# Reading a helical binder one change at a time: a SUKH-4 immunity protein as the target

The target was a SUKH-4 family immunity protein from Streptomyces, possibly one domain of a longer protein. Everything said here about structure and binding was computed, and nothing was measured at the bench.

The target chain read: MRRPDAGALAASQLPEDTRTALTEAGLPARVPYFFTADDPAAPPAGGLFADVATHLRGAGTQAPPEVLDILAGYVRVGTDGLYTLAVQCTAPEDDPNQLGTLWAVQPSTGGARFVNRSVAAYLRSLTLLVTTRRQLAGLDPYAAGAAVAAFQEQLVALDAWSLDDPDNWWSLVTEQMWHGLF

The starting binder, a 70-residue minibinder, read: SRRKRRMAEIVAYFINYAIQMLEERGDSSYDSLIRALKELKRDVMEGKYSSEELEEIKAAVKALIKELRQ

Structure prediction before any mutation:
């Protein structure tokens, strides 16, 4: 775990609960295949913890202006190698539970898929993923299938929202496991 | 289509895994292969391949991952 730059974190749009979680727990610099935190020495377009609209504009997105207006309320925290991982920092008055949720945003379009209800839930789920990957090594297909099913139950136990939609990030991760990647 | 897009994403993640495994070896003899895989990943995400081609790419990359694990 690496603690984010305190100045960048304090200057960011991130909700207080998110800033506290990142200060106390940190971010892994890398979870191979699934997550890379932004590097202060080579920051992404727009800088560390930039709003996603600024980040995507600097990266040459084709996202429509109305989508970018929405994404100005999201803050980038890293990448999975394909998508920008970002925290929702604004929420409608009638659904404050959206605040602090984590999303995977497609850089070219601005389309987003849900990841977790919080960064804290995401970090716990990543730890579980690392453990599960070690367990999957060397298993026969039947035992591997049982381990993936158990992993899915544990993801839901950590975050009840994680697998609600087949388009969710964790649904895509577990589909890769079912395709025999691990 | 939605199904094709989903398959392309899965294939792109498989390519990512192969790239990371090659990079972890720290051997510059793989630099050319890594560049080719990065270009392949981009082309996959840009929708340049049919569903049949995506299945072929997935199979080839999965075989490479298996070989790299040995």
């Amino acid at each position: 775990m690496r603690r984010p730059d305190a100045g960048a974190l304090a200057a960011s749009q991130l909700p207080e609960d998110t800033r506290t979680a990142l200060t106390e727990a940190g971010l892994p610099a890398r979870v191979p295949y699934f997550f890379t935190a932004d590097d202060p020495a080579a920051p992404p377009a727009g800088g560390l913890f930039a709003d996603v609209a600024t980040h995507l504009r600097g990266a040459g997105t084709q996202a429509p202006p109305e989508v970018l207006d929405i994404l100005a309320g999201y803050v980038r925290v890293g990448t999975d190698g394909l998508y920008t991982l970002a925290v929702q920092c604004t929420a409608p008055e009638d659904d404050p539970n959206q605040l602090g949720t984590l999303w995977a945003v497609q850089p070219s379009t601005g389309g987003a898929r849900f990841v977790n209800r919080s960064v804290a839930a995401y970090l716990r789920s990543l730890t579980l993923l690392v453990t599960t990957r070690r367990q999957l090594a060397g298993l026969d297909p039947y035992a591997a299938g049982a381990a993936v099913a158990a992993f899915q139950e544990q993801l839901v136990a950590l975050d009840a929202w994680s697998l609600d939609d087949p388009d969710n990030w964790w649904s895509l991760v577990t589909e890769q496991m079912w395709h025999g990647l691990f | 289509s939605r199904r094709k897009r989903r398959m392309a994403e899965i294939v792109a993640y498989f390519i990512n895994y192969a790239i990371q495994m090659l990079e972890e070896r720290g051997d510059s003899s793989y630099d050319s292969l890594i560049r080719a895989l990065k270009e392949l990943k981009r082309d996959v995400m840009e929708g340049k391949y049919s569903s049949e081609e995506l299945e072929e790419i997935k199979a080839a990359v999965k075989a490479l991952i298996k070989e790299l694990r040995q």

We began with three helices, and the first did most of the work. At its start, the binder's Arg2 and Arg6 formed salt bridges with the target's Asp167, and Arg6 also paired with Glu175. Glu9 reached the target's Tyr83 and Arg113. Further along, Ile10, Tyr13, Phe14 and Tyr17 covered a largely greasy strip that included the target's Leu82, Leu172, Leu181 and Phe182. Gln20 and Met21 met the target's Tyr33. Helix 2 added Lys41 and Met45 against Leu82, while helix 3 brought Lys58 and Lys62 to His179 and Arg69 to Leu181.

Each mutant below was built on the running best, which at first was this starting design.

## Tyr13Asn

The first change sat in the middle of helix 1. Tyr13 hydrogen-bonded to the target's Asp80 and lay against Asp80, Leu82, Leu172 and Gln176.

We looked at Tyr13Asn alone, and the predicted call was a large drop in binding. The starting design remained the running best. The model gave no reliable placement for Asn13, so there were no new contacts to read. Asparagine is polar but much smaller than tyrosine, and lost coverage of the leucines was a plausible reason.

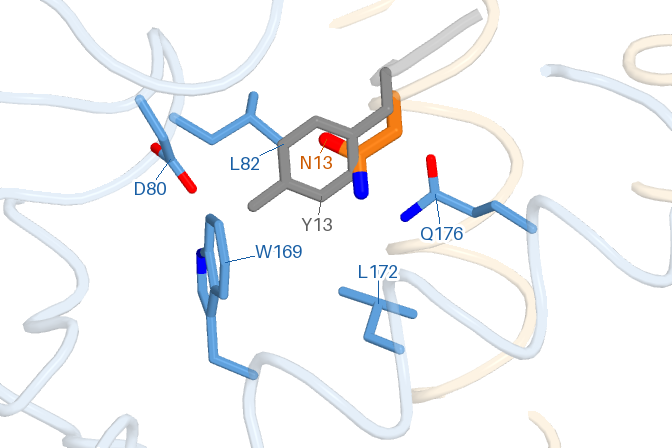
Close-up of Tyr13Asn with the target's Asp80, Leu82, Trp169, Leu172 and Gln176; the old side chain is gray, the new one orange and the target's residues blue. These views use one predicted model apiece and draw its polar contacts as dashes; the description keeps to bonds found in a majority of the models.

## Ile10Lys and Ala12Tyr

The next mutant carried two changes in helix 1. Ile10 rested on the target's Leu172, Glu175 and Gln176, and little Ala12 sat against Leu82.

Under this pair, predicted affinity for the target went down by a wide margin, and the starting design was kept. Again the binder had no trustworthy pose. Lysine put a charge where a greasy side chain had met Leu172, and tyrosine put bulk where alanine had fitted. Either could have hurt, and the pair didn't separate them.

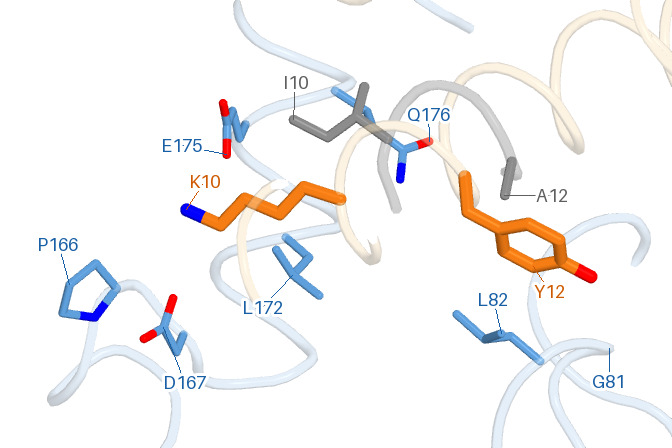
Close-up of Ile10Lys and Ala12Tyr with the target's Gly81, Leu82, Pro166, Asp167, Leu172, Glu175 and Gln176.

## Ile10Pro and Tyr13Phe

Both positions had come up before. Ile10 still covered Leu172, Glu175 and Gln176, and Tyr13 still combined its hydrogen bond to Asp80 with contacts along Leu82, Leu172 and Gln176.

Judged against the running best, this double mutant was predicted to bind far less well, so the starting design stood. No dependable pose came back. Proline disrupts helices, which made it the likelier culprit, though phenylalanine also gave up the hydroxyl that had met Asp80.

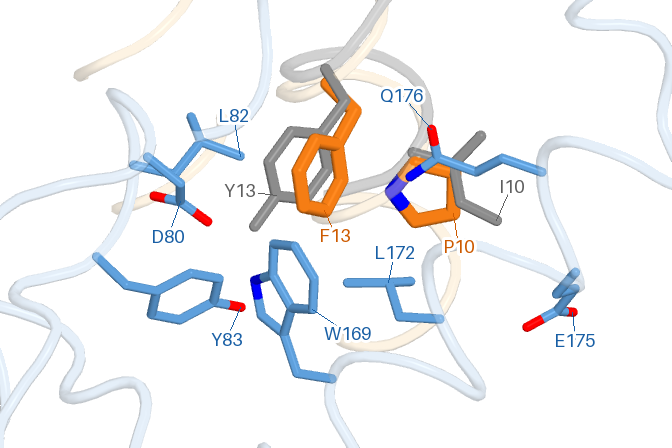
Close-up of Ile10Pro and Tyr13Phe with the target's Asp80, Leu82, Tyr83, Trp169, Leu172, Glu175 and Gln176.

## Met7Phe, Asn16His and Gln20Glu

Three changes came together in helix 1. Met7 only grazed the target's His179, and Asn16 made slight contact with Asp80, Gly81 and Leu82. Gln20 lay on Tyr33 and hydrogen-bonded to its backbone.

We looked at the trio together, and the predicted call was better binding. It became the running best. Phe7 now rested on His179. His16 hydrogen-bonded to the backbone of Asp80 and touched Gly81 and Leu82. Glu20 kept its contacts with Tyr33 and added a salt bridge to the target's Arg30. That new charge pairing probably helped, but the three shares couldn't be told apart.

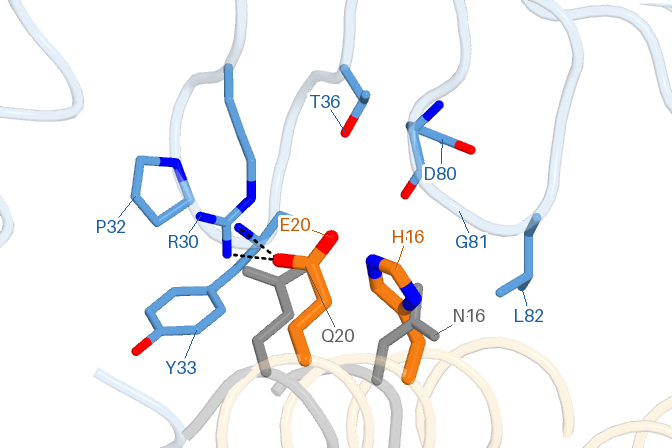
Close-up of Asn16His and Gln20Glu with the target's Arg30, Pro32, Tyr33, Thr36, Asp80, Gly81 and Leu82.

## Arg6Pro and Glu9Lys

This mutant altered two charged residues near the start of helix 1. Arg6 held salt bridges to Asp167 and Glu175, a hydrogen bond to the backbone of Pro166 and contact with Leu172. Glu9 hydrogen-bonded to Tyr83 and paired with Arg113.

Under the two changes, predicted affinity went down, and the previous triple mutant stayed in front. Pro6 kept only Leu172. Lys9 found a salt bridge to Asp167, but it now sat against Arg113, a residue of its own charge, and Arg2 lost its bridge to Asp167. The likely reason was the net loss of well-matched charges.

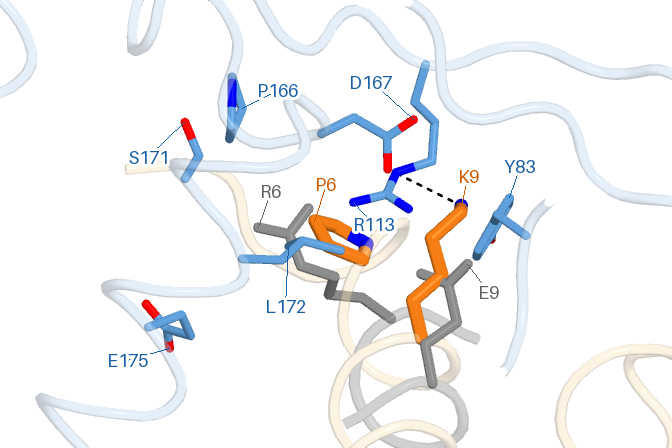
Close-up of Arg6Pro and Glu9Lys with the target's Tyr83, Arg113, Pro166, Asp167, Ser171, Leu172 and Glu175.

## Arg6Met and Lys58Arg

Arg6 came up again, with the same bridges to Asp167 and Glu175. Its partner was Lys58 in helix 3, which hydrogen-bonded to His179.

Judged against the running best, this pair was predicted to weaken binding, and it was not carried forward. Met6 still touched Leu172 but had no charge to offer the two acids, which probably mattered. Arg58 held no lasting contact with the target, so it may have contributed to the loss as well.

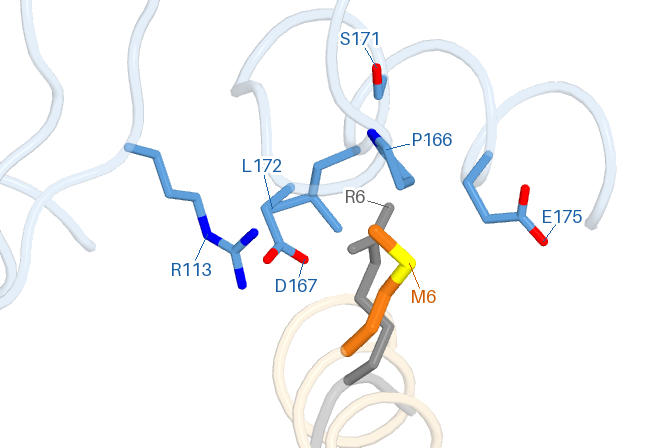
Close-up of Arg6Met with the target's Arg113, Pro166, Asp167, Ser171, Leu172 and Glu175.

## Tyr13Gln and Arg69Met

Here a central residue of helix 1 changed along with one near the end of helix 3. Tyr13 had its hydrogen bond to Asp80 and its contacts with Leu82, Leu172 and Gln176. Arg69 hydrogen-bonded to the backbone of Leu181, although it also sat near Arg133, a like charge.

We looked at both at once, and the predicted call was reduced binding. The running best was unchanged. Gln13 touched only Leu82, and Met69 made no stable contact. Glutamine is smaller than tyrosine and uncharged, so it probably filled the site less well and answered Asp80 weakly. The loss at Arg69 couldn't be separated from that.

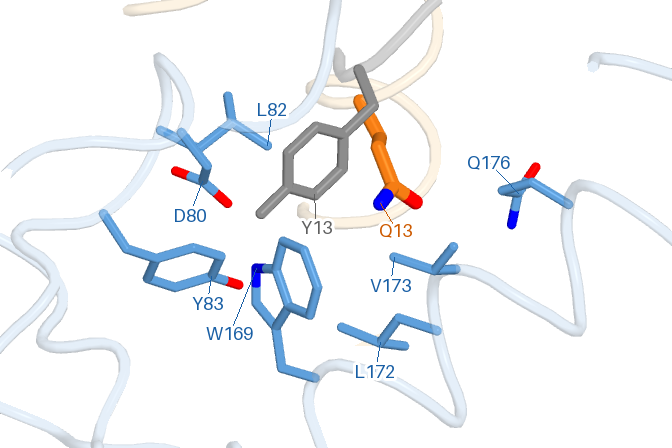
Close-up of Tyr13Gln with the target's Asp80, Leu82, Tyr83, Trp169, Leu172, Val173 and Gln176.

## Tyr17Trp

A single change followed, one helical turn beyond position 13. Tyr17 lay against the target's Tyr33, Gln176 and Leu181 and hydrogen-bonded to Gln176.

Under Tyr17Trp, predicted affinity went up, and this mutant became the running best. Trp17 gave up Gln176 but covered Tyr33, Phe34, Leu181 and Phe182. The larger aromatic surface probably suited this greasy patch. With only one change made, the gain belonged to tryptophan in this setting.

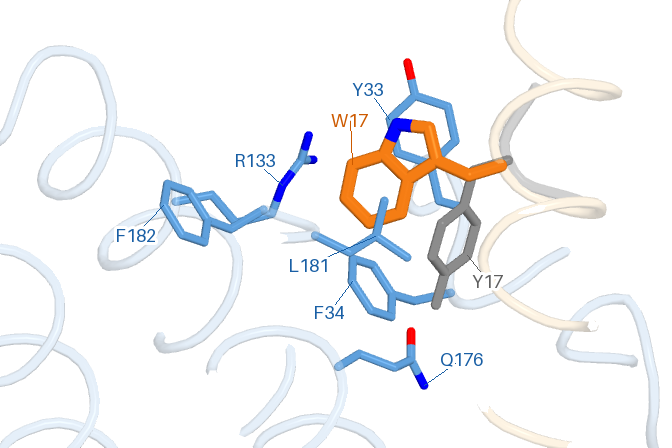
Close-up of Tyr17Trp with the target's Tyr33, Phe34, Arg133, Gln176, Leu181 and Phe182.

## Glu9Trp, His16Tyr and Lys41Ala

Three changes were made to the tryptophan mutant. Glu9 bonded to Tyr83 and paired with Arg113. His16 hydrogen-bonded to the backbones of Tyr33 and Asp80, and Lys41 in helix 2 did the same with Gly81 while lying on Leu82.

Judged against the running best, the triple mutant was predicted to bind far less well, and it was dropped. The model couldn't place the binder with confidence. All three changes removed or altered polar groups that had been in use, and losing Glu9's charge opposite Arg113 was one likely cost.

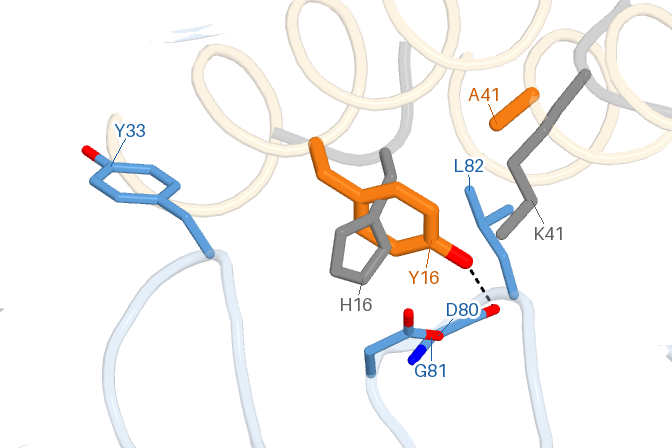
Close-up of His16Tyr and Lys41Ala with the target's Tyr33, Asp80, Gly81 and Leu82.

## Lys62Tyr and Ile65Thr

Attention moved to helix 3. Lys62 hydrogen-bonded to the backbone of His179, and Ile65 lightly brushed Leu181.

We looked at the two together, and the predicted call was a large loss of binding. The Trp17 mutant stayed the running best. Neither Tyr62 nor Thr65 kept a stable contact, and Phe7 and Ile10 also came away from His179. Losing lysine's hydrogen bond may have loosened this edge, though the pair left the blame shared.

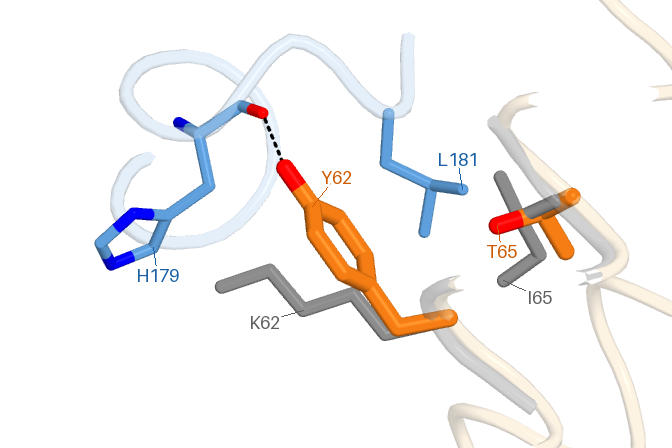
Close-up of Lys62Tyr and Ile65Thr with the target's His179 and Leu181, the old binder laid onto the new pose.

## Tyr13Lys and Glu24Asp

Position 13 returned, this time with a neighbor further down helix 1. Tyr13 hydrogen-bonded to Asp80 and touched Leu82 and Gln176. Glu24 formed a salt bridge with Arg30.

Under this pair, predicted affinity rose by a wide margin, and the mutant became the running best. Lys13 made a salt bridge to Asp80 and lay along Leu172 and Gln176, while Asp24 kept the bridge to Arg30. The likely reason was a positive charge meeting Asp80 on a side chain long enough to cover its neighbors. Still, the two changes were never tested apart.

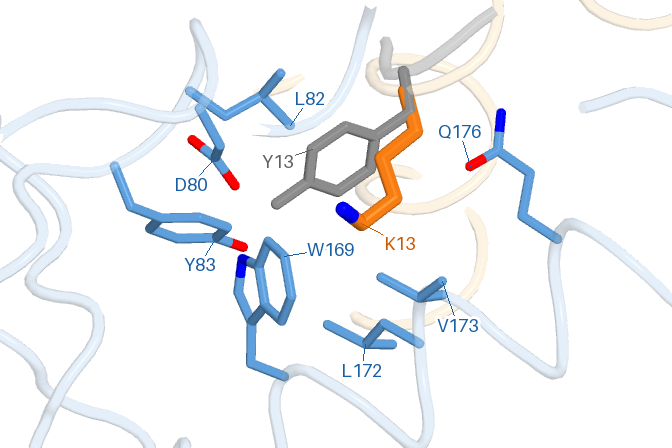
Close-up of Tyr13Lys with the target's Asp80, Leu82, Tyr83, Trp169, Leu172, Val173 and Gln176.

## Arg6Pro and Asp24Tyr

Both changes touched charged residues of helix 1. Arg6 bridged to Asp167 and Glu175 and hydrogen-bonded to the backbone of Pro166. The newly adopted Asp24 bridged to Arg30.

Judged against the running best, the mutant was predicted to bind much more weakly, so the Lys13 design was kept. Pro6 had only slight contact with Asp167 and Leu172, Tyr24 had none that lasted, and Arg2 lost its bridge to Asp167. Salt bridges vanished at both ends of the helix, which probably explained much of the fall.

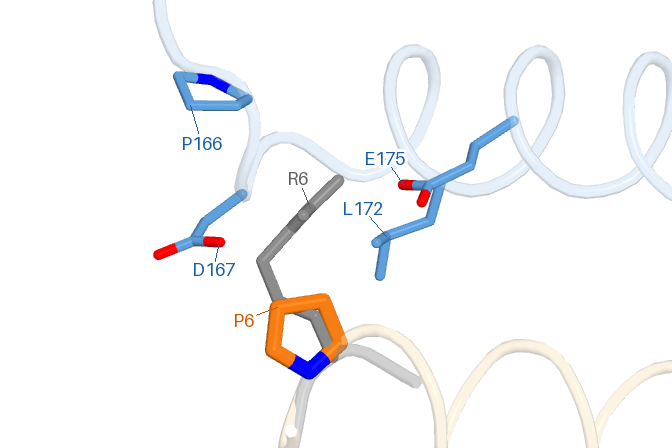
Close-up of Arg6Pro with the target's Pro166, Asp167, Leu172 and Glu175.

## Glu20Arg and Met45Val

One change lay in helix 1 and one in helix 2. Glu20 paired with Arg30 and held Tyr33, including its backbone. Met45 lay across Leu82 and Tyr83.

We looked at this pair, and the predicted call was a large loss. The running best did not move. Arg20 still touched Tyr33 but now faced Arg30 with the same charge, a likely source of repulsion. Val45, a shorter side chain, made only faint contact with Leu82 and Gln106, and may have added to the damage.

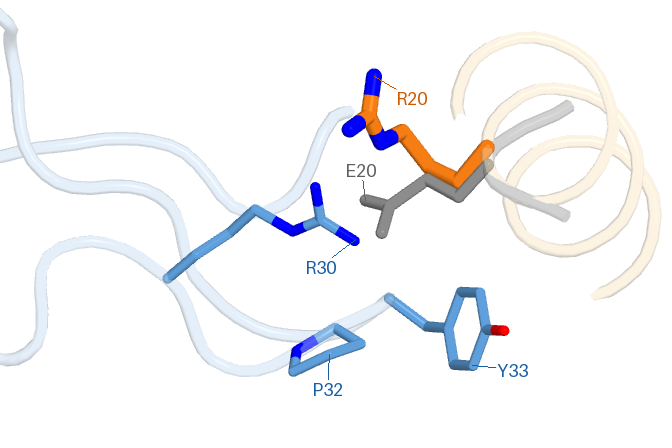
Close-up of Glu20Arg with the target's Arg30, Pro32 and Tyr33.

## Ile10Val and Phe14Leu

These two changes trimmed greasy side chains in helix 1. Ile10 sat on Glu175, Gln176 and His179, and Phe14 on Gln176 and His179.

Under the trimmed pair, predicted affinity went down sharply, and the mutant was set aside. Val10 had only a light touch on Gln176 and Leu181, and Leu14 shifted to Leu181. Both replacements were smaller, so lost surface was the likely reason, with no way to say which one cost more.

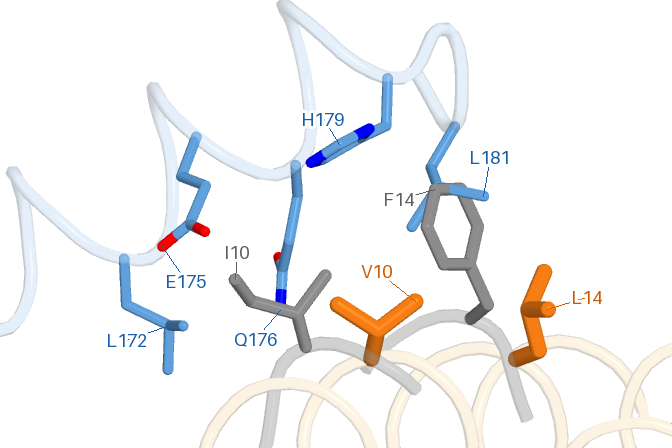
Close-up of Ile10Val and Phe14Leu with the target's Leu172, Glu175, Gln176, His179 and Leu181.

## Glu9Trp and Glu20Arg

Two acids of helix 1 were replaced. Glu9 bonded to Tyr83 and paired with Arg113. Glu20 paired with Arg30 and held on to Tyr33.

Judged against the running best, this mutant was predicted to bind far less well, and the Lys13 design stayed in place. No confident arrangement emerged, so the contacts themselves couldn't explain the result. Removing two negative charges that faced target arginines was the plain inference.

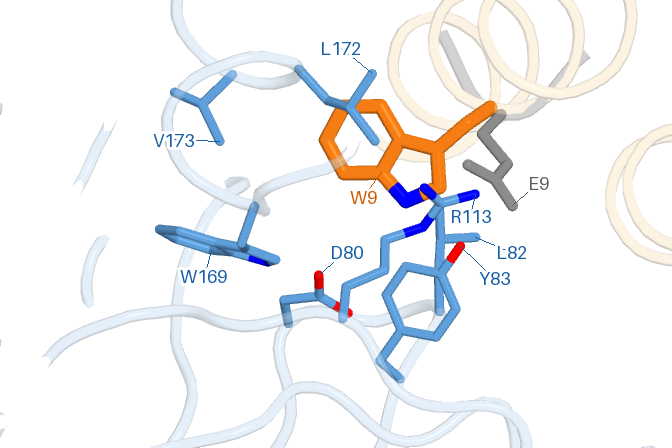
Close-up of Glu9Trp with the target's Asp80, Leu82, Tyr83, Arg113, Trp169, Leu172 and Val173.

## Trp17Val and Met45Arg

The tryptophan adopted earlier was now itself changed, together with Met45 of helix 2. Trp17 lay against Tyr33, Arg133 and Gln176, and Met45 against Leu82 and Tyr83.

We looked at both together, and the predicted call was improved binding. This mutant became the running best. Val17 touched Tyr33, Leu181 and Phe182. Arg45 hydrogen-bonded to the backbone of Leu82 and lay on Leu82 and Gln106. Lys13 also gained hydrogen bonds to the backbones of Tyr33 and Asp80. Arg45's new polar contact may have helped, but the credit couldn't be divided.

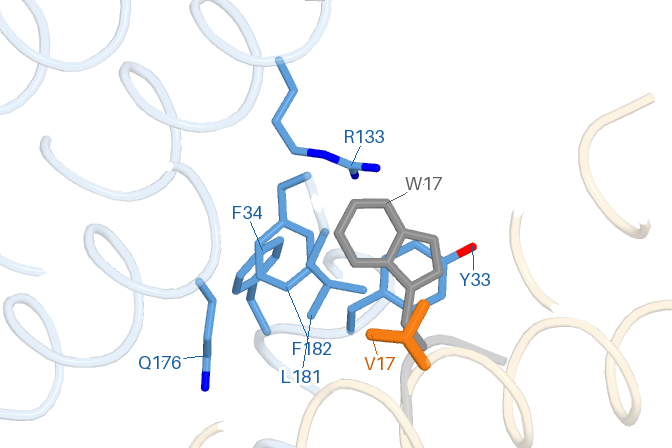
Close-up of Trp17Val with the target's Tyr33, Phe34, Arg133, Gln176, Leu181 and Phe182.

## Lys13Leu and Phe14Leu

Two neighbors in helix 1 both became leucine. Lys13 held its salt bridge to Asp80, its backbone hydrogen bonds to Tyr33 and Asp80 were made by its side chain, and it also lay along Leu82, Gln176, Leu181 and Phe182. Phe14 covered His179 and Leu181.

Under the double change, predicted affinity fell a long way, and the running best was retained. The binder had no reliable pose. Leucine can't pair with Asp80, which was a likely part of the loss, with the smaller side chain at 14 a possible second part.

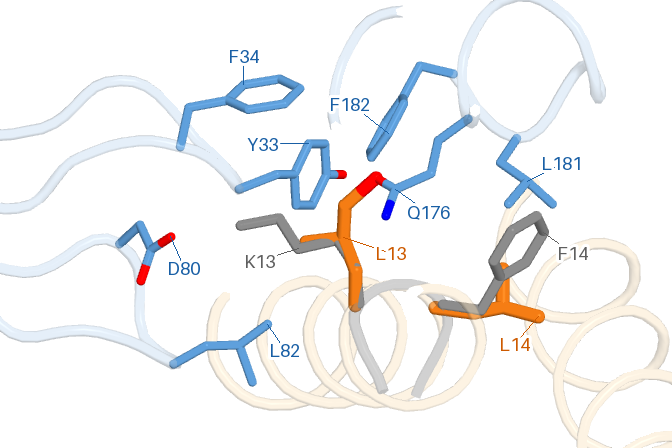
Close-up of Lys13Leu and Phe14Leu with the target's Tyr33, Phe34, Asp80, Leu82, Gln176, Leu181 and Phe182.

## Phe7Gln

The last change stood alone. Phe7, near the start of helix 1, had only a faint contact with the target's His179.

Judged against the running best, Phe7Gln was predicted to bind far less well, and it was not adopted. Gln7 made no lasting contact. Losing a greasy aromatic side chain may have mattered, but so slight a contact didn't explain so large a drop.

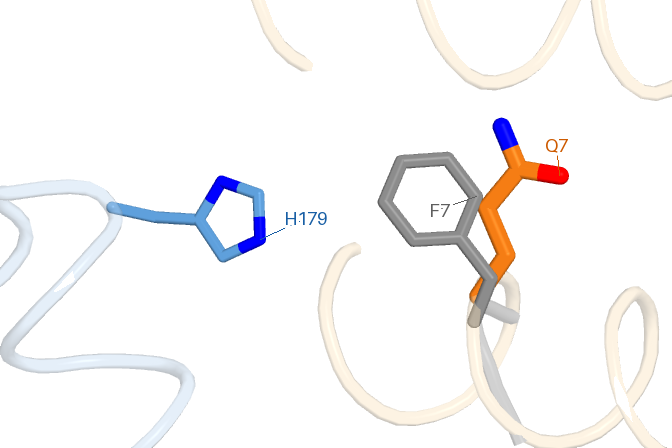
Close-up of Phe7Gln with the target's His179.

## The design we ended with

The overall best was therefore the mutant that brought in Val17 and Arg45. It also carried Phe7, Lys13, His16, Glu20 and Asp24, and it was predicted to bind far better than the starting design.

Its full chain read: SRRKRRFAEIVAKFIHVAIEMLEDRGDSSYDSLIRALKELKRDVREGKYSSEELEEIKAAVKALIKELRQ

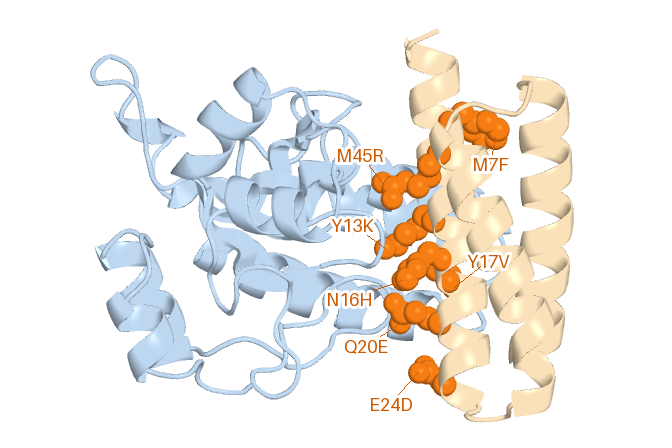
The whole final complex, with the target in pale blue, the binder in pale orange and the side chains that differ from the start shown as orange spheres.

## What this target wants from a binder

The predictions favored a first helix whose charges answered the target's. Arg6 suited Asp167 and Glu175, and every mutant that lost it fell. Glu9 suited Arg113 and Tyr83, and neither lysine nor tryptophan replaced it successfully. Acids at 20 and 24 suited Arg30, and arginine at 20 failed in both pairs that carried it. Most of these tests were made in combination, so the size of each share stayed uncertain.

Position 13 favored a long side chain with a positive charge for Asp80. Lysine did best there, though it arrived with Glu24Asp. Asparagine failed alone, and phenylalanine, glutamine and leucine failed in company.

Between the charges, the predictions favored greasy side chains. Ile10 and Phe14 lost ground whenever they were replaced, always alongside another change. Position 17 was more forgiving: tryptophan beat tyrosine on its own, and valine later served well beside Arg45. Phe7 mattered more than its contacts suggested.

On the other helices, Arg45 looked useful against Leu82 and Gln106, and the lysines at 41, 58 and 62 and Arg69 looked worth keeping, though none was tested alone. The things to avoid were proline within the first helix, positive charge facing Arg30 or Arg113, and trimming the greasy strip.